User: The target is UPF0235 protein RPR_04990 from Rickettsia peacockii.

Target sequence: MDKFYNYNSSSHQALLSFKVKPNSKQNLISNFVIINNIPYLKLSIKAIPEQGKANEEIINYLAKEWKLSRSNIEIIKGHTHSLKTILIKNINEDYLNWIINSYIK

Starting nanobody: EVQLVESGGGLVQPGRSLTLSCAASGFTSDPNAEGWYRQAPGKQRELVAAIVIGGTFYIDSVRGRFTISRDNAKNSIYLQMNSLRPEDTALYYCARFEGGGSDSPGLLYWGQGTQVTVSS

Predicted complex (target, then binder):
């Protein structure tokens, strides 16, 4: 089974891959899609893709949706690309596993 | 003092049903997530079902047979287990995740477990 996230238990940090569609009707996490053997979580974002507005809204949405602190969410790759890598700090692995499994069909 | 208390386990024949209950007390905030784990003899503990903000989760072996639910008024969650099989035999734990804030990953709290045994 493909691994849906990378987790470092010593630092309590996770890396997640997202495929982002900006300028959408609503903010919504849907399901995973596999691209080159990497599972990406599909994320629709209302903000337009200019001047970091979509990236800011991604962080705000994830913080609210997963009840995480905004300061613990960082886009580390793909700032101007639809395929993004997001670092989540200070997250319990069991909690992350519960969240991620709710999106697996 | 915070507490999770499971009940409703027992010995049943294959094909029968059980409802597990988990009552939470002493918690001062709403949980980030709640769920049920089980641990069969000689196996690792596994998440069976959970309620998270994004929806509900079930492992494949119980999907369609088990239903997790929450009663906010009683601060309780339940696991309705239908069409029980011998492989469902395990110690079932209620679990509750409380977030830890900006500097902490938070805490997963457990109950003592309730035994479910399915045999003829």
């Amino acid at each position: 089974m493909d691994k849906f996230y990378n987790y470092n238990s010593s630092s309590h940090q996770a890396l997640l891959s997202f495929k982002v569609k900006p300028n959408s009707k609503q903010n919504l996490i849907s399901n995973f899609v596999i691209i080159n053997n990497i599972p990406y979580l599909k994320l629709s974002i209302k903000a337009i893709p200019e001047q970091g507005k979509a990236n800011e809204e991604i962080i705000n949405y994830l913080a609210k949706e997963w009840k995480l602190s905004r300061s613990n969410i960082e886009i580390i790759k793909g700032h101007t690309h639809s395929l993004k890598t997001i670092l989540i700090k200070n997250i319990n692995e069991d909690y992350l596993n519960w969240i991620i499994n709710s999106y697996i069909k | 003092e915070v507490q999770l208390v499971e009940s409703g386990g027992g010995l049943v024949q294959p094909g029968r049903s059980l409802t597990l209950s988990c009552a939470a007390s002493g918690f001062t905030s709403d949980p980030n997530a709640e769920g049920w784990y089980r641990q069969a003899p000689g196996k690792q503990r596994e998440l069976v079902a959970a309620i998270v903000i994004g929806g509900t989760f079930y492992i494949d072996s119980v999907r369609g047979r088990f239903t997790i639910s929450r009663d906010n008024a009683k601060n309780s969650i339940y696991l309705q287990m239908n069409s029980l099989r011998p492989e469902d035999t395990a110690l079932y734990y209620c679990a509750r995740f409380e977030g830890g804030g900006s500097d902490s990953p938070g805490l997963l709290y457990w109950g003592q477990g309730t035994q479910v045994t399915v045999s003829s």

Reply: Every structure and binding outcome discussed here is computed, not measured.

User: What does G55R do in the binder's CDR2?

Reply: Predicted binding is much stronger. Glycine makes no steady contact, whereas arginine lies against target S102 and Y103 and hydrogen-bonds to that serine. Binder V52 also gains contact with target I99. The long, polar-tipped side chain probably reaches surface that glycine leaves unused. This mutant becomes the parent sequence.

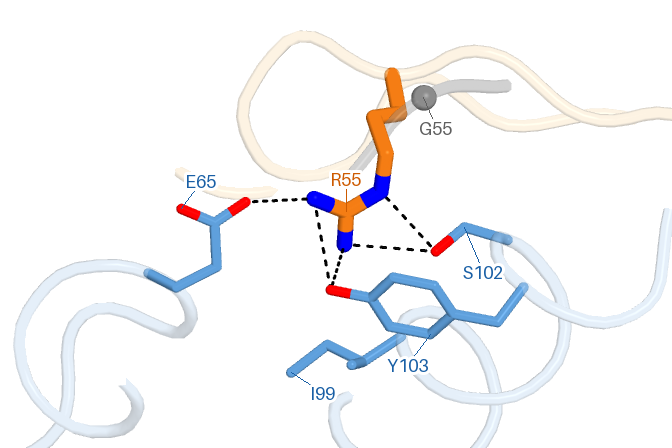
G55R is shown with the old side chain in gray, the new one in orange, and target E65, I99, S102 and Y103 in blue. In every panel, a dashed line is a polar contact in that particular model; the text counts only contacts that most of the models share.

User: What about P105V in CDR3?

Reply: Predicted binding is essentially unchanged. Valine keeps proline's contacts with target H12, N90, I91 and N92 but loses the backbone hydrogen bond to N92. A compact nonpolar side chain seems sufficient here. The parent sequence keeps proline.

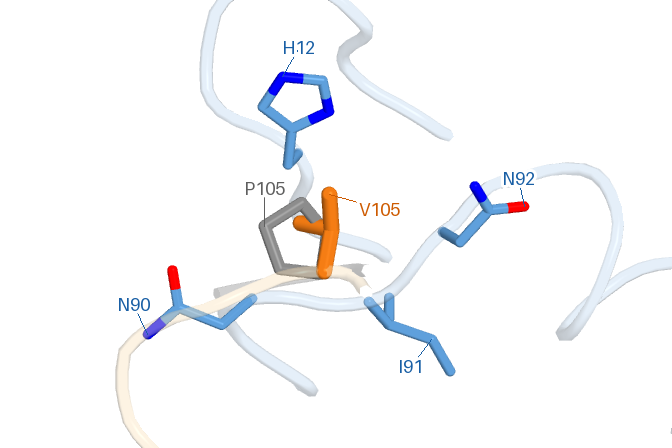
P105V is shown beside target H12, N90, I91 and N92.

User: How do I53D in CDR2 and S102H in CDR3 fare together?

Reply: The pair is predicted to impair binding and is dropped. Isoleucine's contacts with target E65, W66, K67 and I99 give way to a negative charge near E65. Histidine retains the backbone hydrogen bonds to target N72 and N90 and adds a bond to S71. Lost packing and charge repulsion at position 53 are plausible causes, though neither change is tested alone.

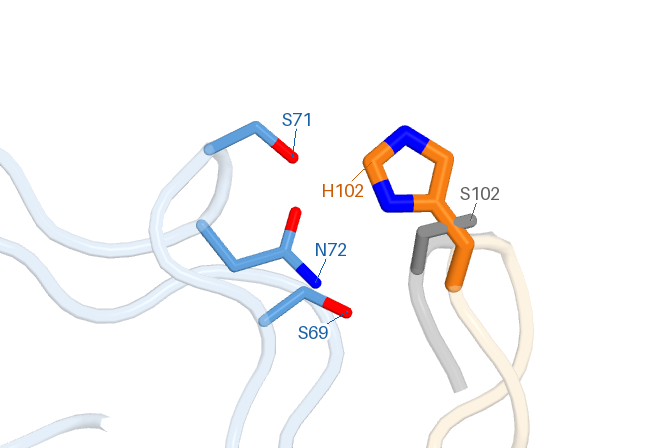
S102H is shown near target S69, S71 and N72.

User: And F57L in CDR2 with G106Y in CDR3?

Reply: Predicted binding stays about the same, so neither is kept. Leucine adds target W98 and S102 to phenylalanine's contact with N101. Where glycine only grazes target N92, tyrosine meets L68 and Y95 and hydrogen-bonds to the K67 backbone. Other CDR3 contacts shift, with losses at target N90 and I91 that may offset the gains.

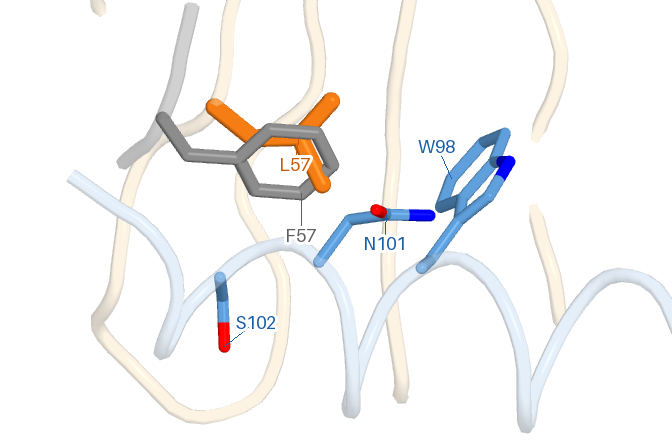
F57L is shown with target W98, N101 and S102.

User: What does F57L do alone?

Reply: It leaves predicted binding much as it is. Leucine again touches target W98 and S102 as well as N101, so touching more residues does not necessarily help. The parent sequence stands.

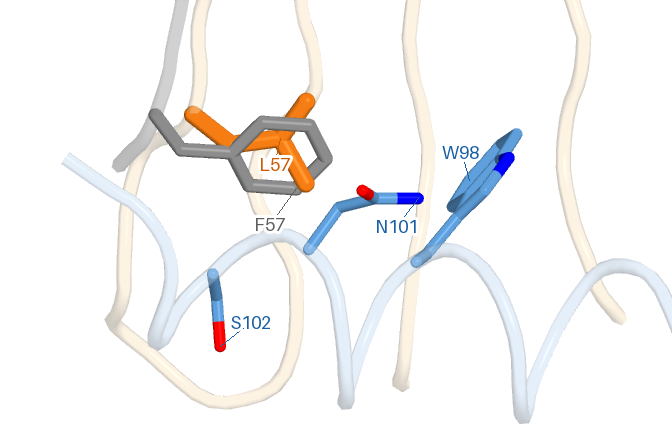
F57L appears beside target W98, N101 and S102.

User: What happens with L107E in CDR3?

Reply: Predicted binding is unchanged, and leucine stays. Both side chains scarcely reach target N92, so the new charge probably has little to interact with.

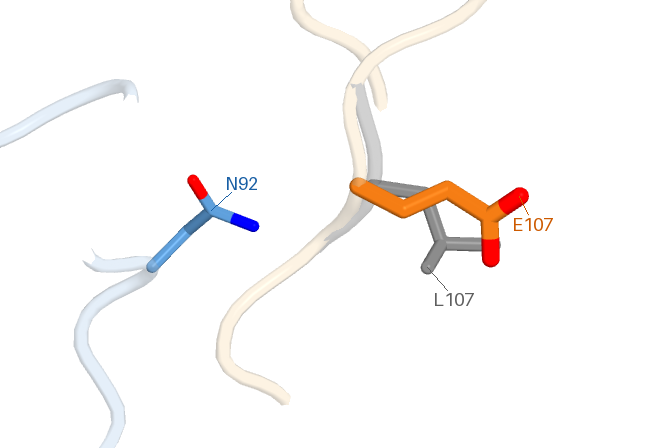
L107E is shown with target N92.

User: How about F57Y with S102T?

Reply: The mutant is predicted to bind about as well as the parent sequence and is not adopted. Tyrosine preserves the contact with target N101. Threonine keeps the backbone hydrogen bond to target N72 but loses the one to N90, while binder R63 comes near the similarly charged target K105. These shifts carry no evident net cost.

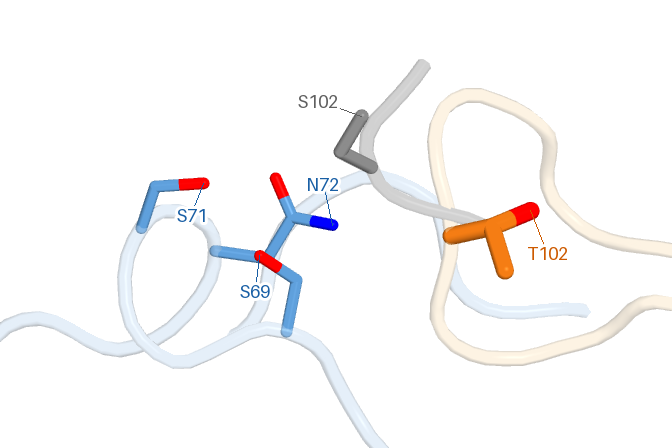
S102T is shown near target S69, S71 and N72.

User: What is the effect of R55Y?

Reply: Predicted binding is much weaker. Tyrosine hydrogen-bonds to target E65 but gives up arginine's interactions with target S102 and Y103. The rigid ring apparently cannot follow the flexible arginine's path to that patch. Arginine stays.

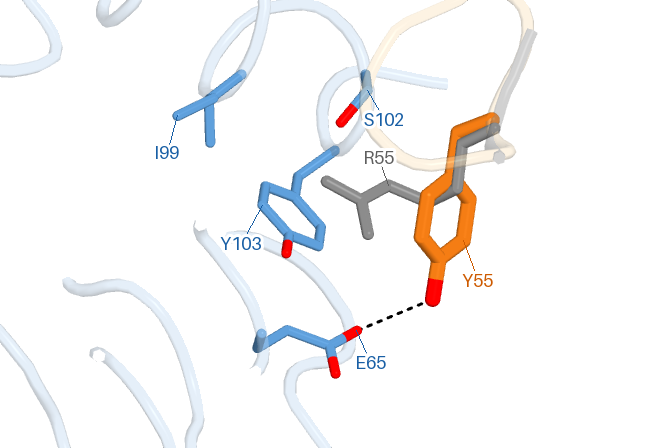
R55Y is shown among target E65, I99, S102 and Y103.

User: And R55L?

Reply: This change is predicted to impair binding, though less severely. Leucine still rests against target S102 and Y103, but its side chain cannot hydrogen-bond. The series suggests that both covering this patch and bringing a polar or charged tip matter. The parent sequence keeps R55.

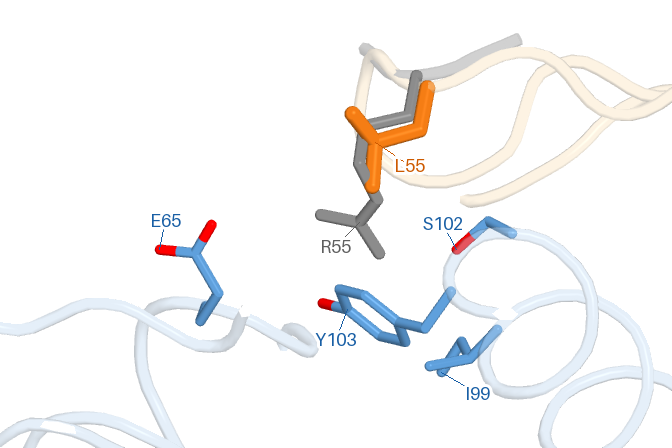
R55L is shown among target E65, I99, S102 and Y103.

User: What does F57S do?

Reply: Predicted binding holds level. Serine only brushes target N101 and S102, and binder A50 loses contact with target W98. The phenylalanine ring's contact with target N101 therefore seems to contribute little. The change is not kept.

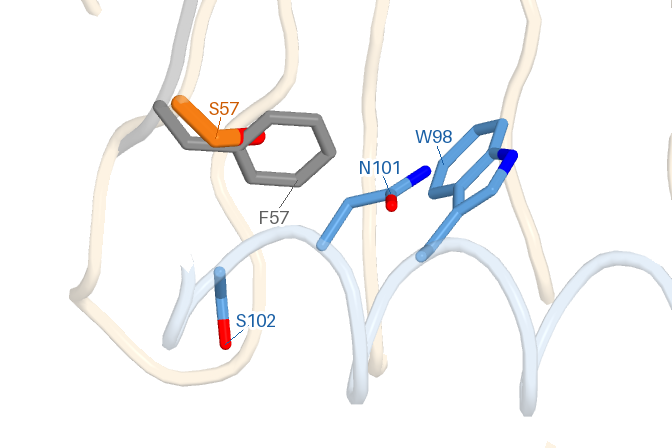
F57S is shown with target W98, N101 and S102.

User: How does G106Q fare?

Reply: Predicted binding is improved. Unlike glycine, glutamine lies against target Y95 and forms hydrogen bonds with N92 that involve the backbone of each partner. Binder F97 also takes over from L108 in contacting target D94 and W98. Anchoring CDR3 at target N92, which the earlier tyrosine does not do, may explain the gain. G106Q joins G55R in the parent sequence.

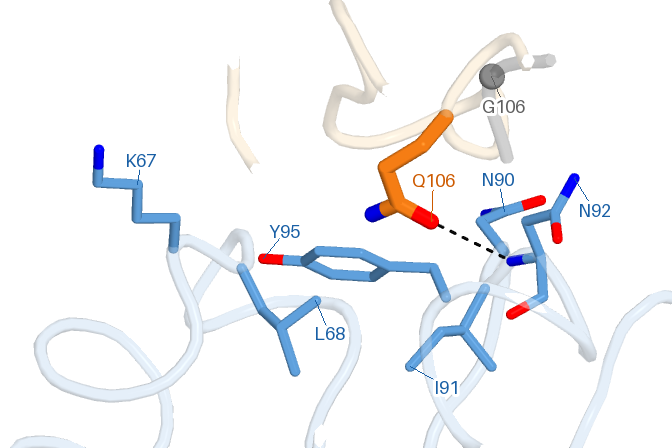
G106Q is shown with target K67, L68, N90, I91, N92 and Y95.

User: What about V52Y in CDR2?

Reply: Predicted binding is weaker, so valine stays. Valine contacts target W98 and I99. Tyrosine keeps I99, adds W66 and Y95, and hydrogen-bonds to the target backbone at E65 and W66, but leaves W98. Binder I53 also loses its packing against target E65, as does binder R55 against target S102. The larger ring probably disturbs the loop's fit.

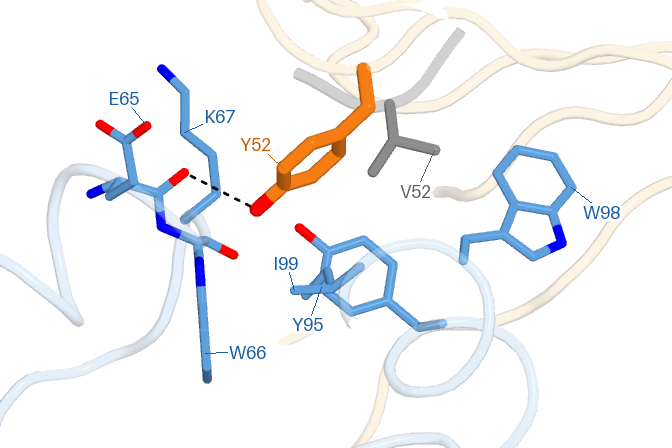
V52Y is shown with target E65, W66, K67, Y95, W98 and I99.

User: And F57N?

Reply: There is no appreciable change in predicted binding. Asparagine touches target N101 and S102 and hydrogen-bonds to the N101 backbone, while binder I53 trades target E65 for Y103. Position 57 again looks tolerant, and the parent sequence stands.

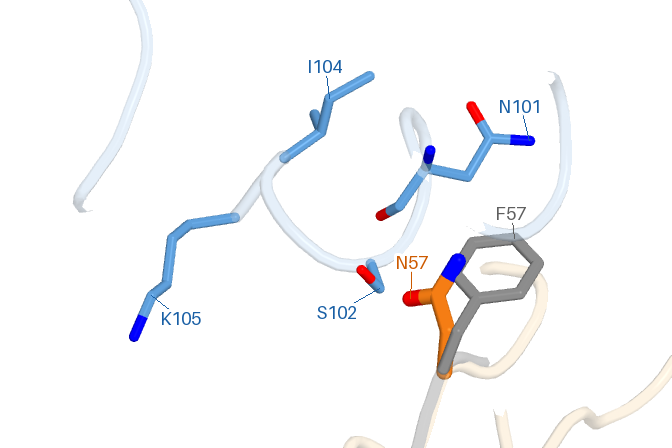
F57N is shown near target N101, S102, I104 and K105.

User: What happens with S102G in the binder?

Reply: Predicted binding is unchanged. Glycine makes the same backbone hydrogen bonds to target N72 and N90, suggesting that serine's side chain is dispensable. A new backbone bond from binder P31 to target K67 brings no clear benefit. Serine stays.

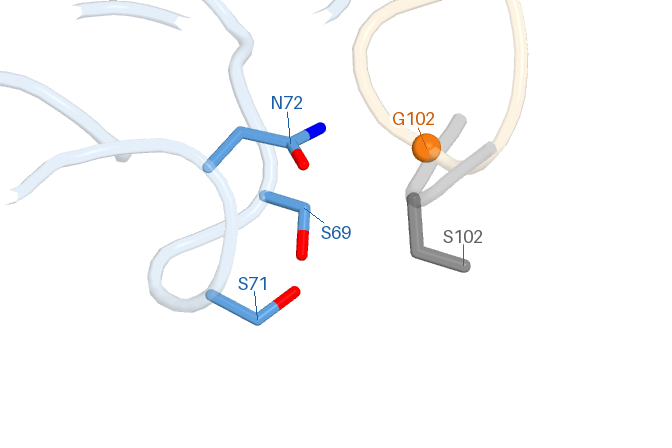
S102G is shown near target S69, S71 and N72.

User: How about N32P in CDR1 with nearby E34S?

Reply: Together they leave predicted binding about the same. Proline contacts target Y95 as asparagine does, and binder residue 34 hardly reaches target W98 in either form. Binder L108 regains target D94, but little else differs. Neither change is carried forward.

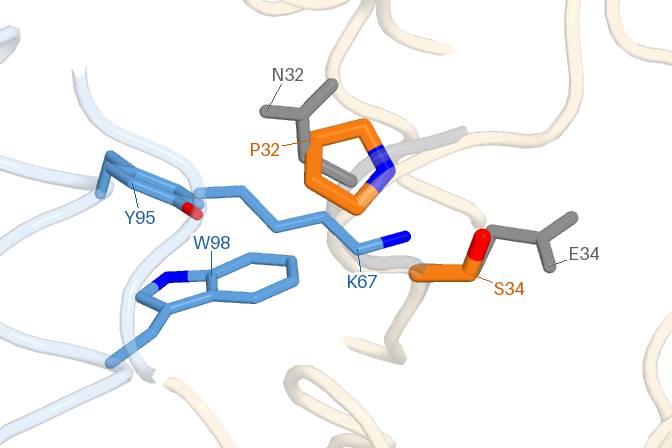
N32P and E34S are shown with target K67, Y95 and W98.

User: What do I53V and the CDR3 change F97H do together?

Reply: Predicted binding is similar, and the parent sequence stands. Valine keeps target W66 and K67 but loses E65 and I99. Histidine keeps target D94, Y95 and W98 but loses N92. Both may preserve enough of the original shape, perhaps helped by new contacts from binder N32 to target K67 and binder L108 to target D94.

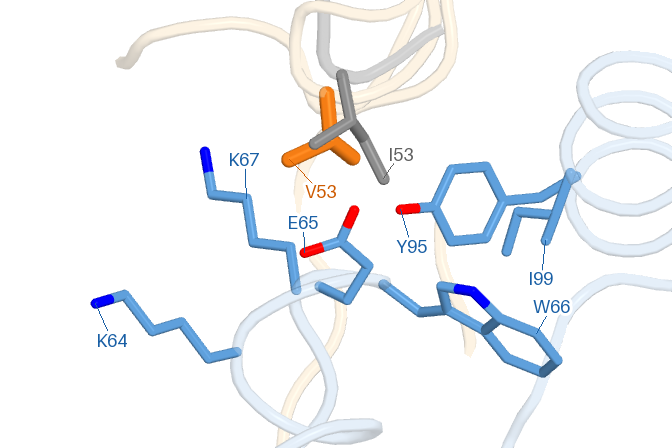
I53V is shown with target K64, E65, W66, K67, Y95 and I99.

User: And N32L with I53N?

Reply: This pair is predicted to improve binding. Leucine keeps the contact with target Y95 and adds K67, whose long carbon chain suits a nonpolar neighbor. Asparagine replaces isoleucine's packing with hydrogen bonds to the side chain and backbone of target E65, without aspartate's negative charge. Elsewhere, binder Q106 gains target I91, and binder G101 loses a backbone bond to target N72. Either change or both could account for the gain, and both enter the parent sequence.

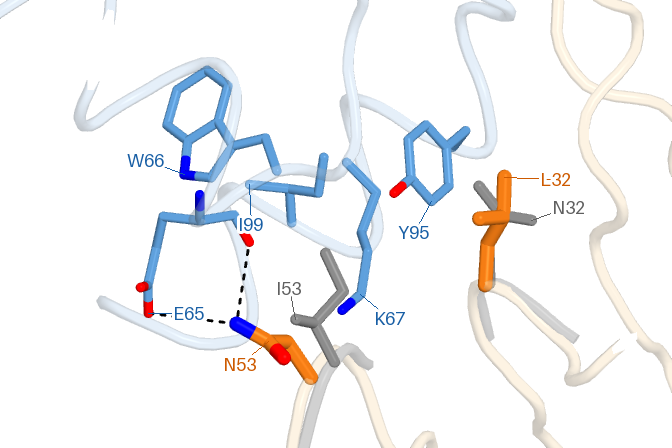
I53N and N32L are shown with target E65, W66, K67, Y95 and I99.

User: What about E34S with Q106P?

Reply: Predicted binding is sharply reduced, and the pair is dropped. Proline still touches target Y95 but loses glutamine's contact with I91 and its hydrogen bonds with N92. Binder A33 and P105 also lose target Y95 and H12, respectively. Binder residue 34 remains marginal, and E34S is tolerated alongside N32P. Proline, which restricts the backbone and lacks an amide hydrogen, is thus the likelier cause, although it is not tested alone.

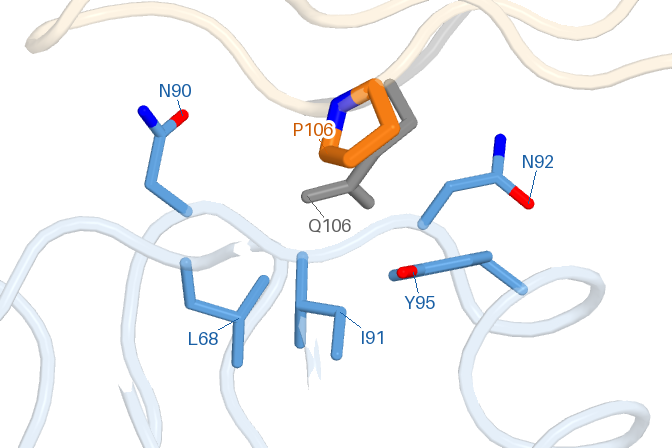
Q106P is shown with target L68, N90, I91, N92 and Y95.

User: Which design ranks best overall?

Reply: The one carrying N32L, I53N, G55R and G106Q. Its predicted binding is much stronger than the starting nanobody's, and its interface is modelled with confidence.

Its sequence is: EVQLVESGGGLVQPGRSLTLSCAASGFTSDPLAEGWYRQAPGKQRELVAAIVNGRTFYIDSVRGRFTISRDNAKNSIYLQMNSLRPEDTALYYCARFEGGGSDSPQLLYWGQGTQVTVSS

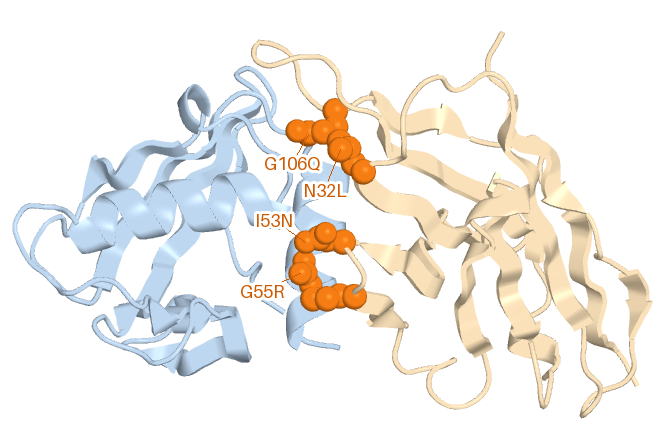
The whole final complex is shown with the target in pale blue, the binder in pale orange, and side chains that differ from the start as orange spheres.

User: What does this target want from a binder?

Reply: The predictions favor a largely nonpolar surface around target Y95 and W98, supplied by binder L32, A33, A50, V52 and F97 with framework Y37, L47 and A95. Most of these are not varied alone, so their role is inferred from contacts.

Around that core, they favor polar anchors. The clearest is arginine at binder position 55, which in the best model hydrogen-bonds to target S102 and Y103 and forms a salt bridge with E65. Glutamine at 106 ties CDR3 to target N92, and a neutral asparagine at 53, facing target E65, is favored in combination with leucine at 32. Binder position 105 accepts proline or valine, 102 appears to act through its backbone, and 57 and 107 tolerate the substitutions tried.

The predictions argue against glycine, leucine or tyrosine at binder position 55 and a bulky tyrosine at 52. On the less direct evidence of paired changes, they also disfavor a negative charge at 53 and proline at 106.